# Substitutions in a Minibinder for Glutathione S-Transferase

The target is a glutathione S-transferase from Leotiomyceta.

Target sequence: MSSTSKLPLKLWYSPGACSIAAHITLLEAGLQPELIRIEFADMTEEFARLNPKRKVPVLAVGDQVITEMPAILTAISSLSPDRKLMGKDTLETVRAYEWLNYLSGTLHGQGYGGLWRPGRFVNDASVYPLVKEKARQTIKDCYTFIDGKLKEANTAYSVGDSFTGVDAFLLVFYLWGIRIKIDMDAGYPSYAALAHKLLERESVIAGRKVHVRMTQEIVG

Starting binder: GYTEDDLEWIRQQIAEVKDDPYASLAFAQSLLAEVRRQGDSELNQRRAHITKLAIKAAQEEIVFLELT

The two are predicted to dock like this:
């Protein structure tokens, strides 16, 4: 019996951010975290002391603060090992790690980082449109790769035939594709089929209710 | 609460800045001040309320951008 199953769990999140993948995975693990929404007034000094990289998600397991989505998803899997949230065996775990590094580094870091945070790549703001244009192409190239990989695998989920944290992370990027006006269903049918199935899961339905964006409700 | 008329009004007010949360925040803060200067009518109270929600929505988007 894991001693960590009794420790407090806290998840810092922001609606619309990839932190919903950590929340969904916690719910799939049968775990209920204390959810801490980062407010505009509070995102400066206190949050920087918690995570000097100033990014969400952040997971605390007792007194251990864990950052970076791949590490967070791995930690969640270790808290409920019978759920196999990082694969059923050694090879599936390696494949999950392969997915997570690609998603975190290439799609998130280079693609969406360039699109939404071009200042991470160049100091001269007059060049931002060129960075964003390249980033948008990088995102589409990643979606093509993801769609092809999912089609080739022909499994129920991204890693084998059971849900893993990789699926939660993939769902985020599918929804972000819609957010940036890409026709994801027409362009990436295997990816879309996975996403549609994931949207029916109880953990996803519950997570999305918590992570509703005010902009969606107020601005439209 | 707010009504569908309140939503339509605020969306028309912020239409030109809605895709830039930093501009949206600045505009909505100025709009709130103007609505308050117009008095305490029931209409202005509703408009102040929906404008405060627009401020919070812009702030939430800024948190998203800064922490992504």
């Amino acid at each position: 019996m894991s001693s960590t199953s009794k420790l407090p769990l806290k998840l810092w999140y922001s609606p619309g951010a990839c932190s919903i993948a950590a929340h969904i995975t916690l719910l799939e693990a049968g775990l209920q975290p204390e959810l801490i929404r980062i407010e505009f007034a509070d995102m400066t000094e206190e949050f920087a002391r918690l995570n000097p990289k100033r990014k969400v998600p952040v997971l605390a397991v007792g007194d251990q603060v864990i950052t970076e989505m791949p590490a967070i998803l791995t930690a969640i899997s270790s808290l409920s090992p019978d759920r196999k949230l990082m694969g059923k065996d050694t090879l599936e775990t390696v494949r999950a790690y392969e997915w997570l590094n690609y998603l975190s580094g290439t799609l998130h870091g280079q693609g969406y980082g360039g699109l939404w945070r071009p200042g991470r790549f160049v100091n001269d703001a007059s060049v931002y449109p060129l960075v964003k244009e390249k980033a948008r192409q990088t995102i589409k190239d990643c979606y093509t790769f993801i769609d092809g990989k999912l089609k080739e695998a022909n499994t129920a989920y991204s890693v084998g035939d059971s849900f893993t944290g990789v699926d939660a992370f993939l769902l985020v990027f599918y929804l972000w594709g819609i957010r940036i006006k890409i026709d994801m269903d027409a362009g990436y049918p295997s990816y879309a089929a996975l996403a549609h199935k994931l949207l029916e899961r109880e953990s996803v339905i519950a997570g999305r209710k918590v992570h509703v964006r005010m902009t969606q409700e107020i601005v439209g | 609460g707010y009504t569908e008329d309140d939503l339509e009004w605020i969306r028309q007010q912020i239409a030109e800045v809605k895709d830039d949360p930093y501009a949206s925040l600045a505009f909505a803060q100025s709009l709130l001040a103007e609505v308050r200067r117009q008095g305490d009518s029931e209409l202005n109270q509703r408009r102040a309320h929906i404008t405060k929600l627009a401020i919070k929505a812009a702030q939430e988007e800024i948190v998203f951008l800064e922490l992504t």

All structures and binding effects here are computed; none are measured.

## 1. K56H+A57N+E61Q

In binder helix 3, Lys56 and Ala57 lie against target Met214, Ala57 hydrogen-bonds to Thr215, and Glu61 forms salt bridges with Arg179 and Arg213.

This mutant sharply lowers predicted affinity and has no reliable binding pose. Neutralizing Glu61 may be responsible, as may crowding at position 57. The starting design remains the template, the best so far.

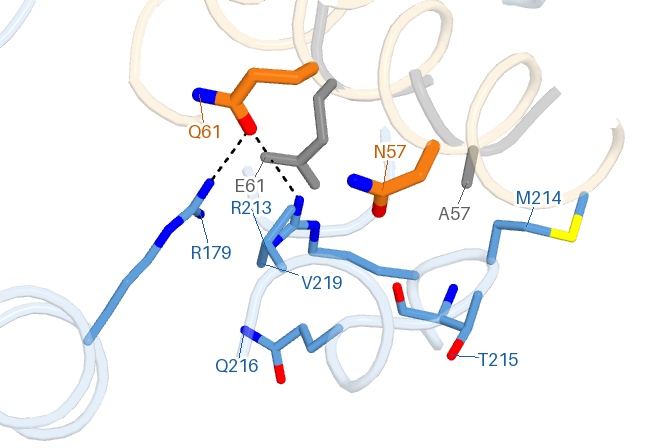
A57N and E61Q near target Arg179, Arg213 and Thr215, with old side chains gray, new ones orange and target residues blue. These views use one predicted model apiece and draw its polar contacts as dashes; a bond that most other predictions lack is treated as absent in the text.

## 2. E4P+A28L+Q45R+T68F

Binder Glu4, Ala28 and Gln45 make no lasting target contact. Terminal Thr68 touches target Trp116 and hydrogen-bonds through its backbone to Arg120.

The mutant likely ranks above the template as a binder, and replaces it. Phe68 keeps the hydrogen bond and nestles among target His108, Tyr112, Gly113, Trp116 and Trp176, while binder Ile50 gains contact with Ile218. Aromatic packing plausibly helps, although the other substitutions may contribute.

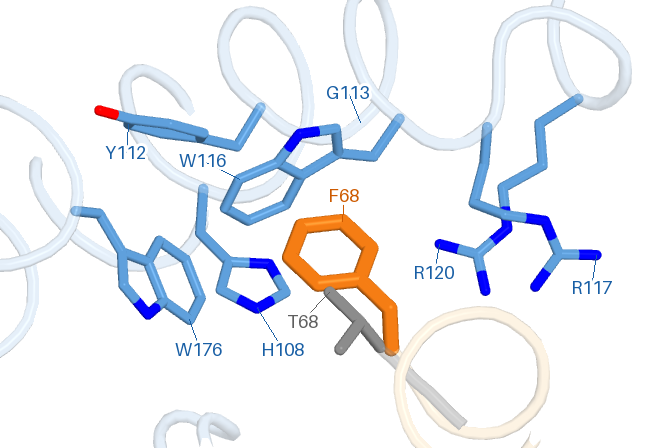
T68F beside target His108, Tyr112, Trp116 and Trp176.

## 3. I10M+E61D+L67I

Binder Ile10 grazes target Ile218, and Glu61 pairs with Arg179 and Arg213. Loop residue Leu67 rests among target Ile38, Phe47, Arg54, Lys55 and Val56.

Against the template, this mutant likely loses heavily on binding, and its placement is uncertain. Aspartate keeps the charge but may be too short to reach the arginines; isoleucine's branching may also fit poorly.

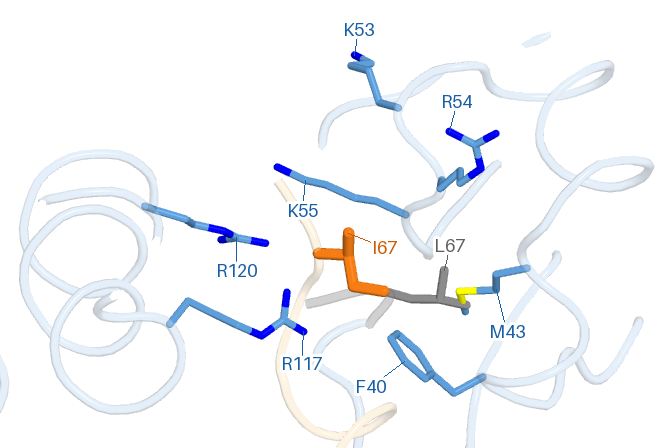
L67I near target Phe40, Met43, Arg54 and Lys55.

## 4. E8I+V63T+F68P

Binder Glu8 has no stable partner, Val63 contacts target Ile38, Phe40 and Met43, and Phe68 occupies the aromatic pocket.

The modelled interaction is strengthened, and this mutant becomes the template. Thr63 touches target Phe40 and Ala41, while Pro68 retains only the backbone bond to Arg120. Binder Leu67 now lies against Phe40 and Arg117, Tyr2 packs against Glu217, and Asp19 pairs with Lys181. This rearrangement may outweigh both the lost packing and binder Glu60's new proximity to the like-charged target Glu39.

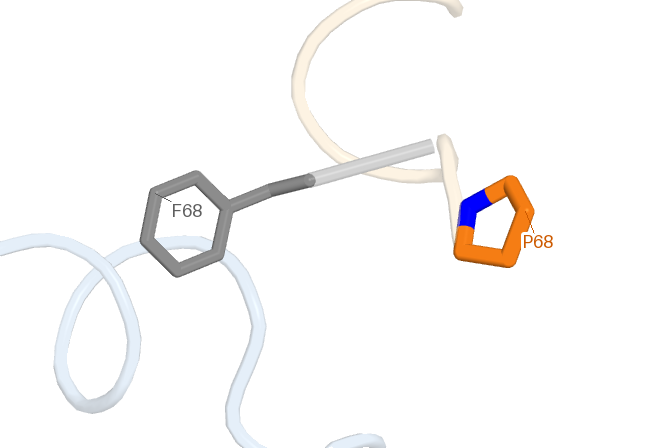
F68P, with no target residue near enough to be drawn.

## 5. I10F+D19N+L67Y

Binder Ile10 brushes target Ile218, Asp19 pairs with Lys181, and Leu67 contacts Phe40 and Arg117.

These substitutions greatly reduce predicted affinity, leaving no dependable pose. Asparagine cannot form the salt bridge, and either new ring could be too bulky.

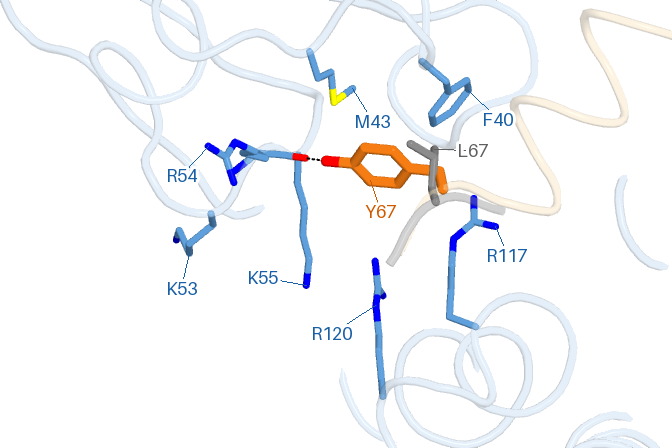
L67Y near target Phe40, Met43 and Arg117.

## 6. R11N+A54Y+T63I+F64W

In helix 1, binder Arg11 hydrogen-bonds to the backbone of target Glu217, Ile218 and Val219. Ala54 skims Ile218, Thr63 meets Phe40 and Ala41, and Phe64 sits among Phe40, Trp116, Arg117 and Arg179.

The mutant likely ranks far below the template, with no convincing complex. Asparagine probably cannot span the backbone that arginine holds, and the larger residues may crowd helix 3.

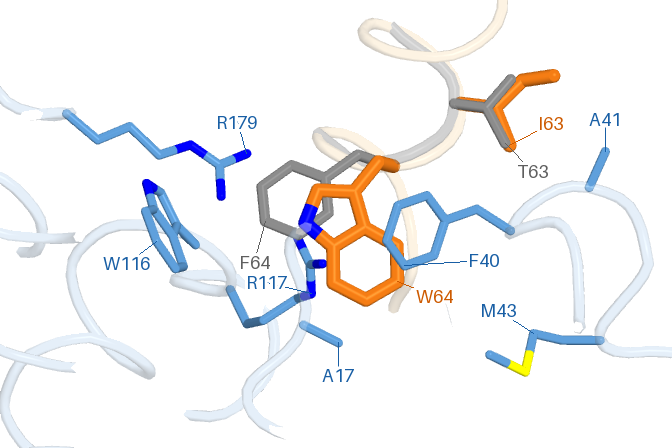
F64W and T63I near target Phe40, Ala41, Trp116 and Arg179.

## 7. I10L+R11P+A54F

Binder Ile10 and Ala54 lightly contact target Ile218, while Arg11 holds the backbone of the target's final helix.

The template likely beats this mutant by a wide margin, and no clear pose emerges. Proline offers no hydrogen-bond donor and tends to break helices, making it the leading suspect.

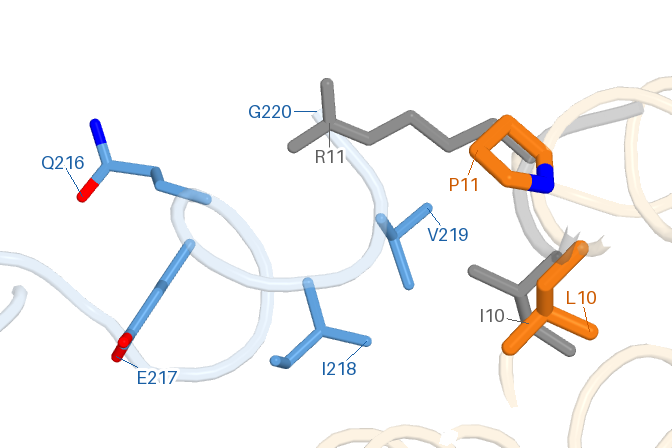
R11P and I10L beside target Glu217, Ile218 and Val219.

## 8. H49Y+T63V+P68T

Binder His49 has no persistent contact, Thr63 touches target Phe40 and Ala41, and Pro68 bonds to Arg120. Positions 63 and 68 revert to their starting residues.

The modelled interaction is weakened, so the template stands. Val63 regains target Ile38 and Met43, and Thr68 regains Trp116, but binder Tyr2 loses Glu217. This suggests that Thr63 and Pro68 support a preferable arrangement, although H49Y confounds the comparison.

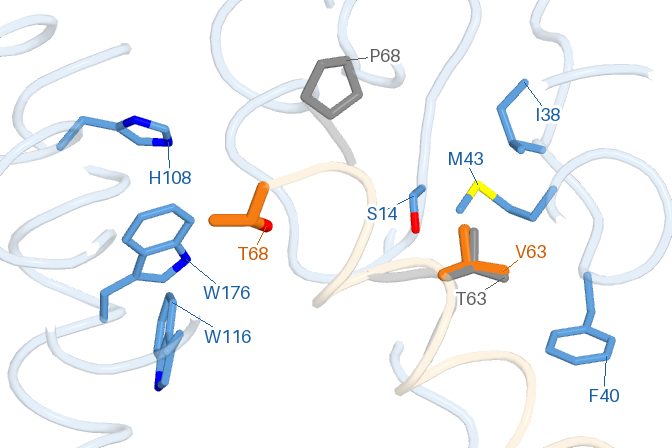
T63V and P68T near target Ile38, Phe40, Met43 and Trp116.

## 9. R11I+I14F+E60F

Binder Arg11 and Ile14 both contact target Val219. Glu60 forms a salt bridge with Arg37 and a hydrogen bond to the Met214 backbone.

Predicted affinity falls steeply, and the binder finds no trustworthy pose. Hydrophobic side chains at 11 and 60 cannot replace the polar bonds, which probably explains the loss.

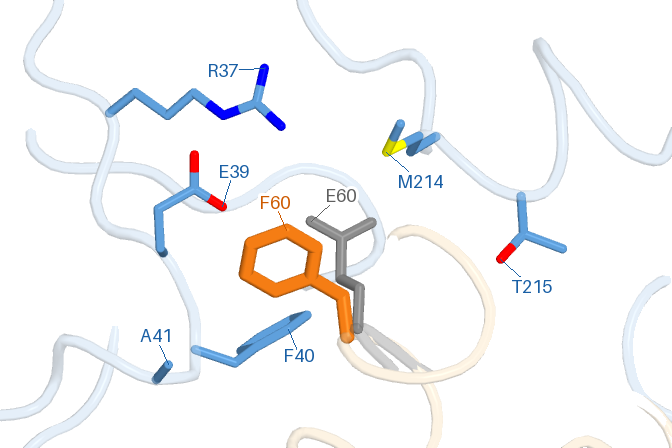
E60F near target Arg37, Glu39 and Met214.

## 10. Y2R+I14W+F64Q

Binder Tyr2 hydrogen-bonds to target Glu217 and leans on Ile218. Ile14 touches Val219, and Phe64 lies between Phe40 and Trp116.

This mutant likely ranks well beneath the template, and its pose is unresolved. Removing the rings at 2 and 64 may cost packing, while tryptophan may overfill position 14.

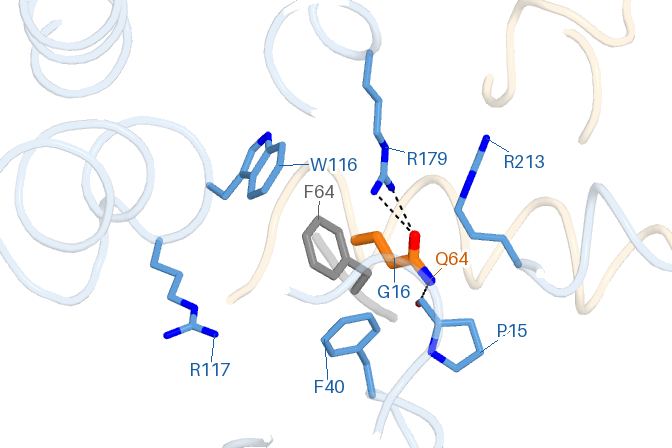
F64Q among target Phe40, Trp116, Arg117 and Arg179.

## 11. R11T+L53F+E60Q+F64M

Binder Leu53 contacts target Met214 and Ile218. Arg11 holds the backbone around Ile218, Glu60 pairs with Arg37, and Phe64 adjoins Trp116.

Against the template, the mutant likely loses badly, without a credible docking arrangement. Arginine's reach, glutamate's charge and an aromatic ring vanish together, so the cause cannot be isolated.

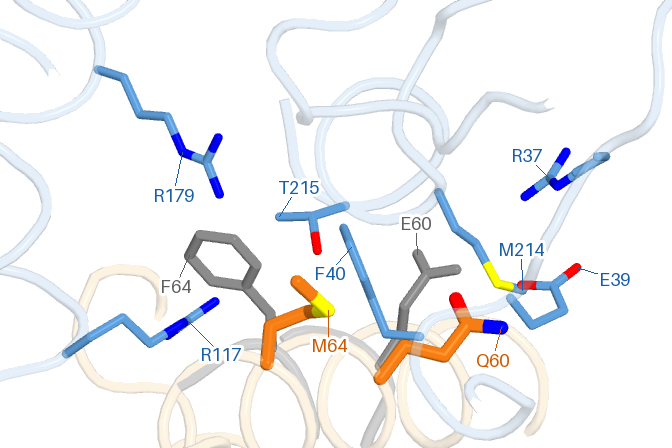
F64M and E60Q near target Arg37, Phe40 and Arg179.

## 12. Y2T+R11K+E60M

Binder Tyr2 and Arg11 engage the target around Glu217, and Glu60 pairs with Arg37.

The modelled interaction is severely weakened, with no well-defined pose. Lysine preserves the charge but lacks arginine's broad hydrogen-bonding group. Losing tyrosine or the Glu60 salt bridge could matter as much.

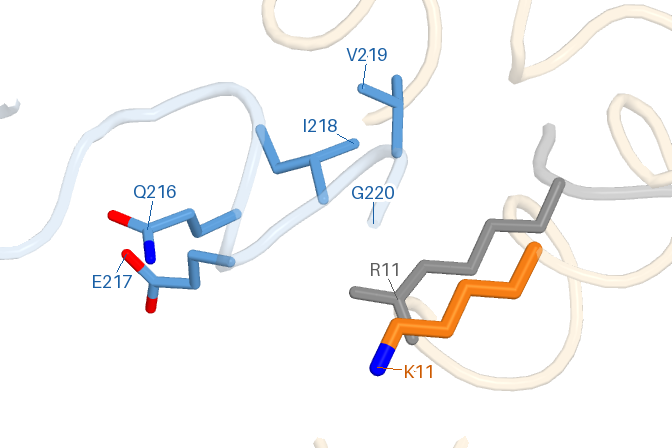
R11K beside target Glu217, Ile218 and Val219.

## 13. A48K+K56A+P68I

Binder Ala48 has no regular partner, Lys56 touches target Met214, and Pro68 bonds to Arg120.

The substitutions lower predicted affinity and are discarded. Ala56 still touches target Met214, and Ile68 adds Trp116, Arg117 and Trp176. However, binder Asp19 loses Lys181 and Leu53 loses Met214. As in mutant 8, extra terminal packing may come at the expense of contacts elsewhere.

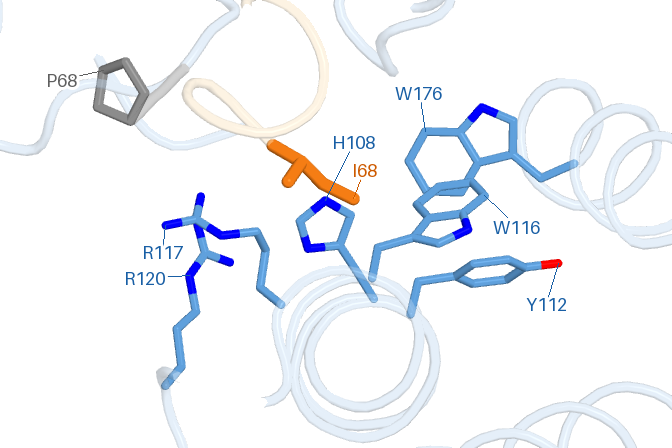
P68I near target Trp116, Arg117, Arg120 and Trp176.

## 14. L7R+E60Y+F64Y

Binder Leu7 rests on target Ile218, Glu60 pairs with Arg37, and Phe64 sits beside Phe40 and Trp116.

The mutant likely falls far below the template, and cannot be placed with confidence. It puts a charge against a hydrophobic residue, removes a salt bridge and adds a hydroxyl to a packed ring; any could be costly.

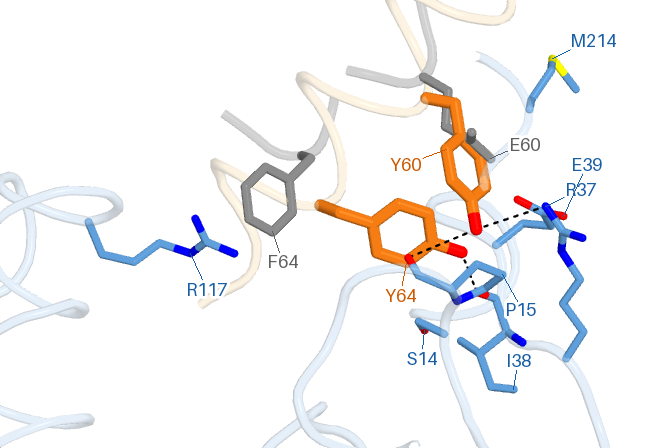
F64Y and E60Y near target Pro15, Arg37, Glu39 and Arg117.

## 15. I14V+A26P+K56R

Binder Ile14 contacts target Val219, Ala26 in helix 2 has no steady partner, and Lys56 lies along Met214.

Against the template, this mutant likely wins on binding and is adopted. Val14 only grazes Val219, and Arg56 stays on Met214. Binder Ala57 exchanges its hydrogen bond to target Thr215 for packing, which Glu61 joins. These small shifts do not clearly explain the gain.

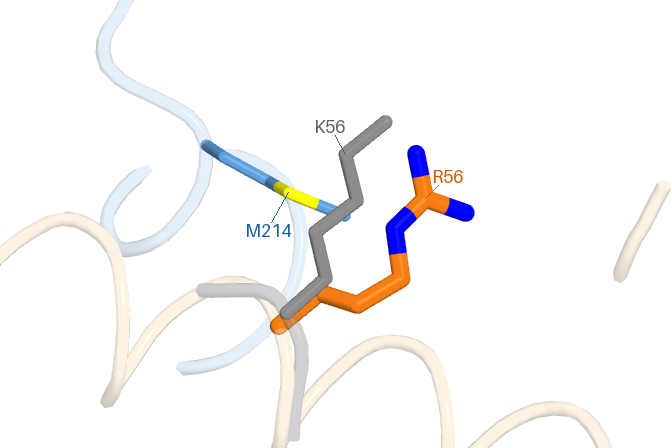
K56R beside target Met214.

## The resulting design

Mutant 15, which builds on mutants 2 and 4, is best overall. It has a confidently modelled interface and is predicted to bind far better than the starting design.

Final binder: GYTPDDLIWIRQQVAEVKDDPYASLPFLQSLLAEVRRQGDSELNRRRAHITKLAIRAAQEEITFLELP

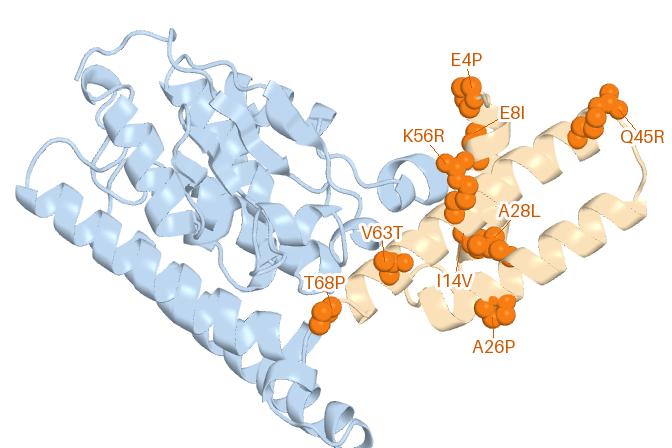
The final complex, with the target pale blue, the binder pale orange and side chains differing from the start as orange spheres.

## What the target wants

Because substitutions came in groups, individual preferences remain inferences. At the target's final helix, the predictions favor binder Arg11 for backbone hydrogen bonds and Tyr2 against Glu217. Hydrophobic Leu7, Ile50 and Leu53 cover Ile218, while a long basic residue at 56 and small Ala57 meet Met214.

They also favor acidic binder residues opposite the target's positive charges: Glu60 for Arg37, Glu61 for Arg179 and Arg213, and Asp19 for Lys181. Around target Phe40, Trp116 and Arg117, the favored combination is small Thr63, aromatic Phe64 and aliphatic Leu67, followed by Pro68 bonding to Arg120.

The predictions argue against replacing binder Arg11 or Phe64, neutralizing or shortening the acids, and placing bulky rings at 10, 14 or 54. Added packing at position 68 appears worthwhile only if the rest of the interface is preserved.